Residue replacements in a minibinder against an SH3 domain-binding glutamic acid-rich-like protein

The target is the SH3 domain-binding glutamic acid-rich-like protein from Digenea.

Target sequence: MVQTVLSSDLAISKQNCSPMCDLRLFVSSISGNPAVKNKQQYVINLLTALKISFKTEDISQDEGAKKFMCDSLRALGKNAVAPQLFFGDEYIGGYDELMEANENEALSDFLRVPIDRTPVSFGAA

Starting binder sequence: KTILDALDDLLNEDIPADAMLKVFFLAFKLKKAEKSGDDDADDKIKEIKKELKPATEDLIKKASKDPDKYKDAIKKAKDLLDEIDK

A model of the two together, with the target as the first chain:
């Protein structure tokens, strides 16, 4: 029940909500393509390891999420295949784009979220 | 042939989560370096292979903690080690 129920006091800053603070990862839990399954798992593991908050949308279980992802990517002329990342309703990229951003140390800009500026790469000491 | 084919075979298996991130990242870097044509591509490929070998060995070590679950991944990782050593 503790949410923005602090309406009884002055909201000094709600800038933690200024970007729609919903990084959304669209996945399909029912996939016959092992490459898709492993790419989805990689993205989940990466975001989790970096302690990045995100919501998972399962297009195989949620018709609304499926429709949203498909309509959004079709409007951009892109293949509507999981995994895909959105910030709110804005498409930001898929697996390959995430991997490029990670290699370029640009994940914070790519994901539109603050990330601890400590360099994090896998295998880094 | 091909280290990239052996990588793809491994990456399509169920892999321990704590070994997945390093192997996938190195696989991505290797594929990118193979396509780049940059002046230092051959040197990058050599350095990536040097890192990929211990990462693959670590994957086998972690997967061997639950060998029934990861038997196919262990097999594919050993095949990958054979390709790296060529």

All structures and effects on binding described here are computed predictions, and none has been measured in a laboratory.

Candidate 1 combines two loop replacements in the binder, E13Q and A17P. Glu13 forms a backbone hydrogen bond with target Asn38, and Ala17 only grazes target Asn45. Introducing both gives a predicted improvement in binding, and this candidate becomes the current lead. Gln13 keeps the bond, while Pro17 rests against target Gln41 and forms a backbone hydrogen bond with Asn45. These added contacts may explain the gain, although neither replacement is tested alone.

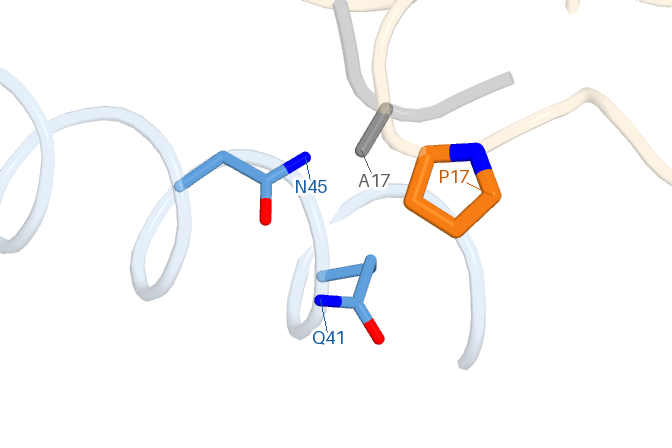
A17P near target Gln41 and Asn45, with the old side chain gray, the new one orange and target residues blue. In every panel, a dashed line is a polar contact in that particular model; the text follows the consensus of the predictions, so the two can differ.

Candidate 2 makes L21F, at a loop leucine lying against target Tyr42, Asn45 and Leu46. The variant is predicted to be affinity-lowering and is dropped. Phe21 retains these partners and also reaches target Phe122, so the contacts alone do not explain the loss. A rigid ring may fit here less comfortably than leucine.

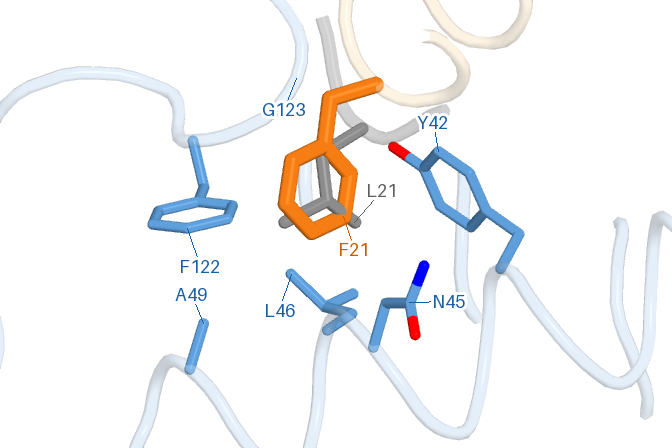
L21F with target Tyr42, Asn45, Leu46, Ala49, Phe122 and Gly123.

Candidate 3 carries I15L, at a loop residue that just brushes target Asn38. Applied to the current lead, it is predicted to be neutral for binding and is not kept. Leu15 meets Asn38 equally lightly, consistent with an exchange of similar side chains at the interface margin.

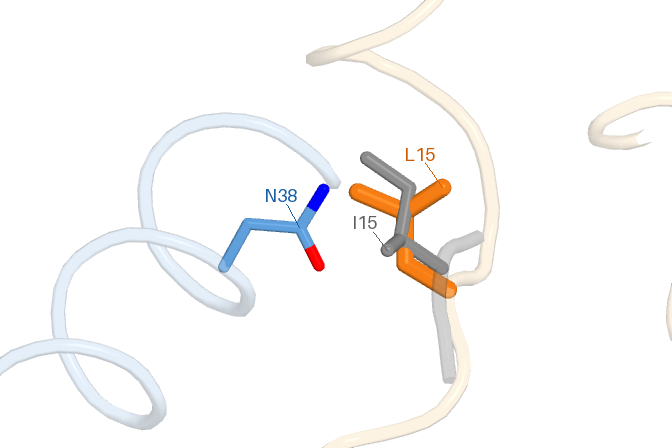
I15L beside target Asn38.

Candidate 4 makes F24Q in the binder's second helix, where Phe24 sits against target Asn38 and Tyr42. Modelling suggests poorer binding, so Phe24 stays. Gln24 still touches Tyr42 and forms a hydrogen bond with target Tyr95, but loses the packing on Asn38. The polar bond apparently cannot make up for the ring's broad surface.

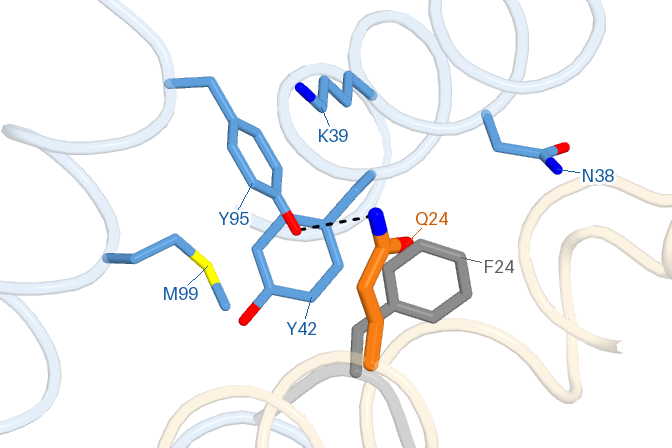
F24Q with target Asn38, Lys39, Tyr42, Tyr95 and Met99.

Candidate 5 carries K32M, further along that helix, where Lys32 forms a salt bridge with target Glu100 and lies against target Glu103. Introducing it brings a large decline in predicted binding, and the current lead stands. Met32 makes no lasting target contact. Methionine offers similar length without the charge, so the likely cause is lost attraction to this acidic patch.

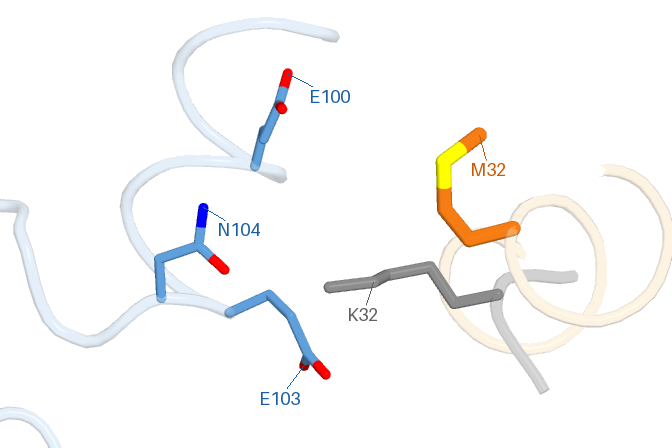
K32M near target Glu100, Glu103 and Asn104.

Candidate 6 pairs F25D with F28V in the second helix. Phe25 contacts target Asn102 and Glu103, while Phe28 covers target Met99, Glu100 and Glu103. The variant is predicted to be strongly affinity-lowering and is discarded. The binder cannot be placed reliably on the target, so no new contacts can be assigned, and this candidate alone cannot show which replacement is responsible.

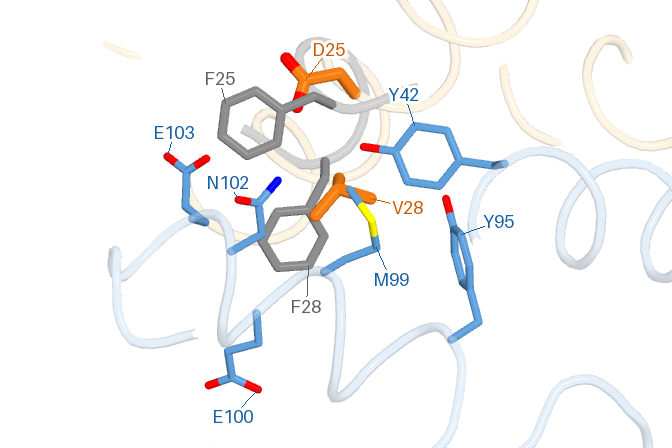
F25D and F28V with target Tyr42, Tyr95, Met99, Glu100, Asn102 and Glu103.

Candidate 7 makes F25D alone, removing the ring that touches target Asn102 and Glu103. On this binder it is predicted to be neutral and is not carried forward. Asp25 instead lies against target Tyr42 and hydrogen-bonds to it, which may offset the lost packing. Position 25 seems not to require an aromatic residue.

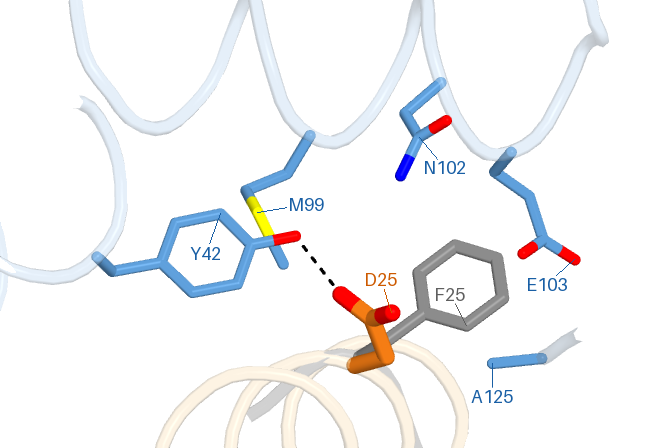
F25D with target Tyr42, Met99, Asn102, Glu103 and Ala125.

Candidate 8 carries K32S, at the lysine that pairs with target Glu100 and touches Glu103. The calculation suggests poorer binding, and lysine is retained. Ser32 loses the salt bridge but hydrogen-bonds to Glu103. That remaining polar link may be why serine costs less than methionine.

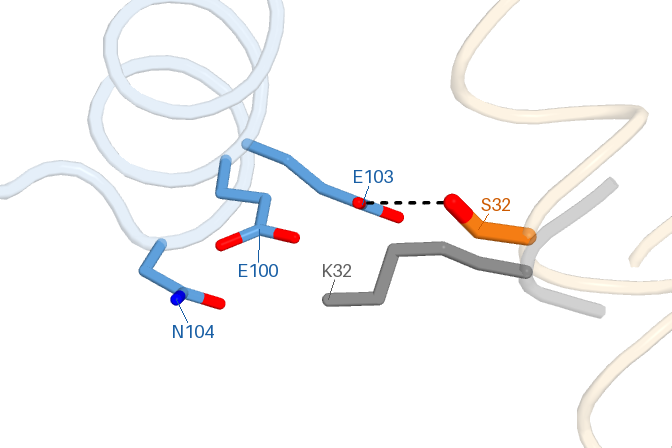
K32S near target Glu100, Glu103 and Asn104.

Candidate 9 makes F28V alone, replacing the ring over target Met99, Glu100 and Glu103. The result is a large decline in predicted binding, so Phe28 stays. Again no reliable binding arrangement emerges, and this replacement suffices to account for the loss in candidate 6. Valine is probably too short to cover the same surface, and its β-branching is also less suited to a helix.

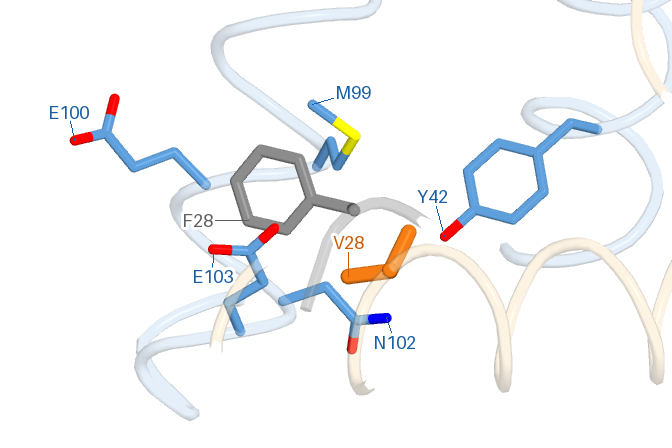
F28V with target Tyr42, Met99, Glu100, Asn102 and Glu103.

Candidate 10 carries N12L in the binder's first helix, where Asn12 skims target Pro34, Ala35 and Asn38. The variant is predicted to be affinity-preserving and is not adopted. Leu12 settles against Pro34 and Ala35, but this small nonpolar contact appears to add little.

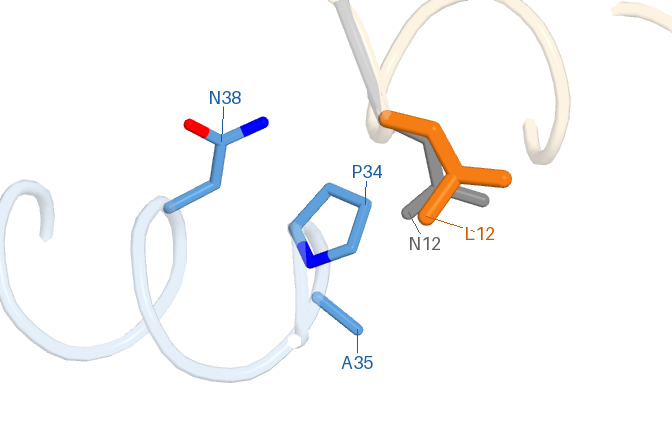
N12L near target Pro34, Ala35 and Asn38, with the old binder superimposed on the new pose.

Candidate 11 makes L11I at the neighbouring helix residue, which has a backbone hydrogen bond with target Asn38. Applied to the current lead, it is expected to be neutral for binding, and Leu11 remains. Ile11 keeps the bond, which presumably depends little on which of the two side chains is present.

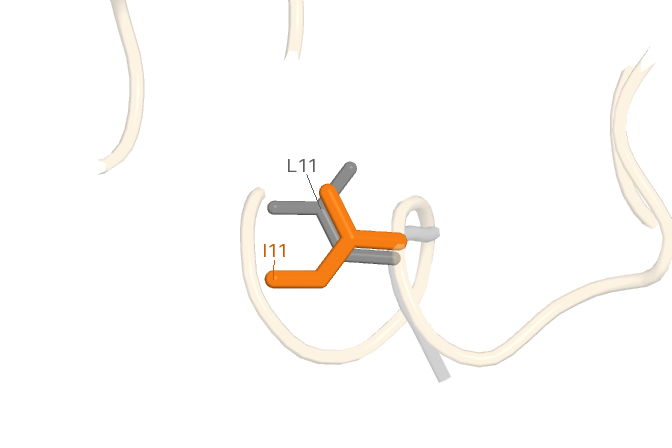
L11I, with no target residue near enough to be drawn.

Candidate 12 carries F24W, enlarging the ring that rests on target Asn38 and Tyr42. Modelling suggests much poorer binding, and the replacement is rejected. The complex is too uncertain for contacts to be read, but the indole may be too bulky for the site. Together with F24Q, this points to a need for both nonpolar character and a particular size.

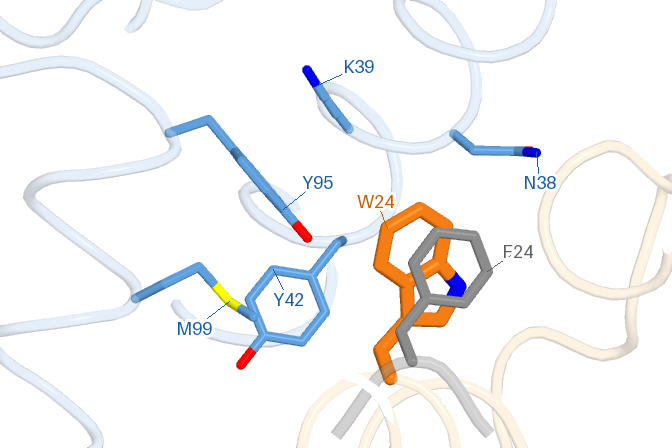
F24W with target Asn38, Lys39, Tyr42, Tyr95 and Met99.

Candidate 13 makes F25P, at the second-helix residue touching target Asn102 and Glu103. Introducing it yields a predicted improvement in binding and a new current lead. Pro25 nestles against target Tyr42 and Met99, and binder Phe28 now also reaches target Asp96. Proline is often tolerated near the start of a helix, and its compact nonpolar ring may seat this one better than phenylalanine or aspartate does.

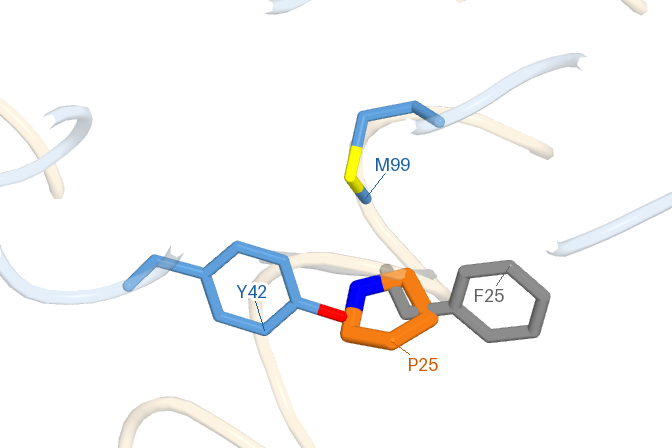
F25P near target Tyr42 and Met99, with the old binder superimposed on the new pose.

Candidate 14 combines M20N and E47A. Met20, in the loop, lies across target Asn38, Gln41 and Tyr42, whereas Glu47, in the binder's third helix, has no persistent target contact. The variant is predicted to be affinity-lowering and is set aside. Asn20 touches Tyr42 and hydrogen-bonds to target Asn45, while Ala47 remains unengaged. The loss comes despite a new salt bridge from binder Asp14 to target Lys37, and packing of binder Ile15 and Pro17 against target Asn38 and Gln41, respectively.

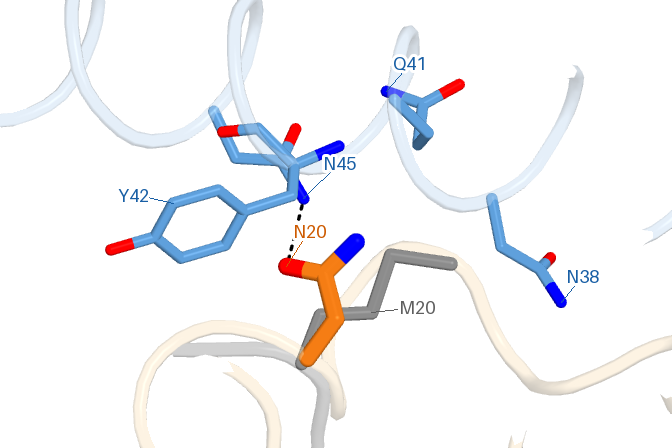
M20N with target Asn38, Gln41, Tyr42 and Asn45.

Candidate 15 makes only M20N, at the methionine spanning target Asn38, Gln41 and Tyr42. On its own it is predicted to be detrimental to binding, so Met20 is kept. Asn20 again touches Tyr42 and bonds to target Asn45, and binder Pro17 regains a contact with Gln41 that has lapsed in the current lead. The decline thus does not require E47A, and probably reflects the loss of methionine's long nonpolar reach.

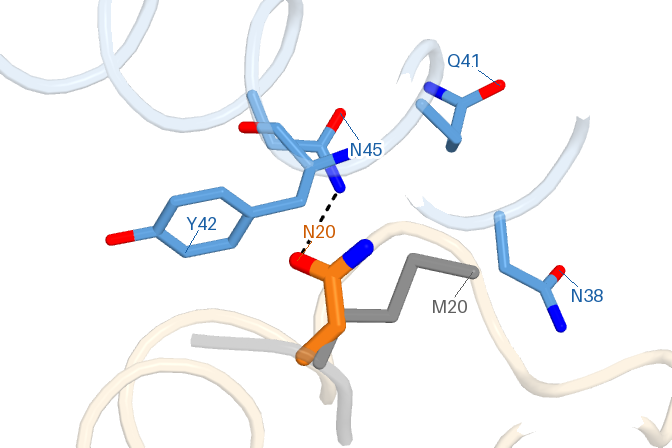
M20N beside target Asn38, Gln41, Tyr42 and Asn45.

Candidate 16 carries K22P, at a loop lysine just before the second helix that has no stable target contact in the current lead. The calculation suggests better binding, and the replacement is kept. Pro22 has no stable contact either, although binder Pro17 again meets target Gln41. That contact also appears with M20N, so it is an incomplete explanation. Proline may stiffen the loop in a shape that presents binder Met20, Leu21 and Phe24 to the target.

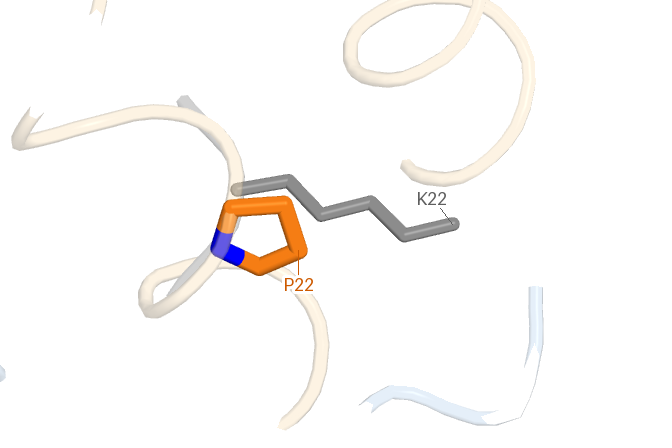
K22P, with no target residue near enough to be drawn.

Candidate 16 is the best design overall, carrying E13Q, A17P, K22P and F25P. Its predicted binding is far better than that of the starting binder, and its interface is modelled with confidence.

Final binder sequence: KTILDALDDLLNQDIPPDAMLPVFPLAFKLKKAEKSGDDDADDKIKEIKKELKPATEDLIKKASKDPDKYKDAIKKAKDLLDEIDK

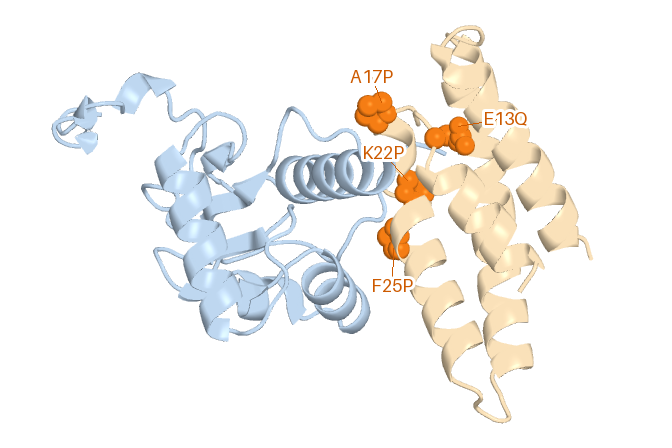
The whole final complex, with the target pale blue, the binder pale orange and side chains that differ from the start as orange spheres.

The predictions favor a binder that covers two patches on this target. On the target helix bearing Asn38, Gln41, Tyr42, Asn45 and Leu46, they favor nonpolar side chains of matched size: methionine at binder position 20, leucine at 21 and phenylalanine at 24, supported by backbone hydrogen bonds from positions 11, 13 and 17. On the largely acidic patch of target Asp96, Met99, Glu100 and Glu103, they favor a broad ring at binder position 28 and a positive charge at 32. In the final model, binder Lys32 forms salt bridges with both glutamates, and Lys29 lies against target Glu103.

Proline is favored at binder positions 22 and 25, and at 17 in combination with Gln13, while the replacements tried at 11, 12 and 15 make little difference. The predictions argue against polar amides at 20 or 24, bulkier side chains at 21 or 24, a small one at 28 and loss of the charge at 32, even where the replacement brings a new contact or hydrogen bond.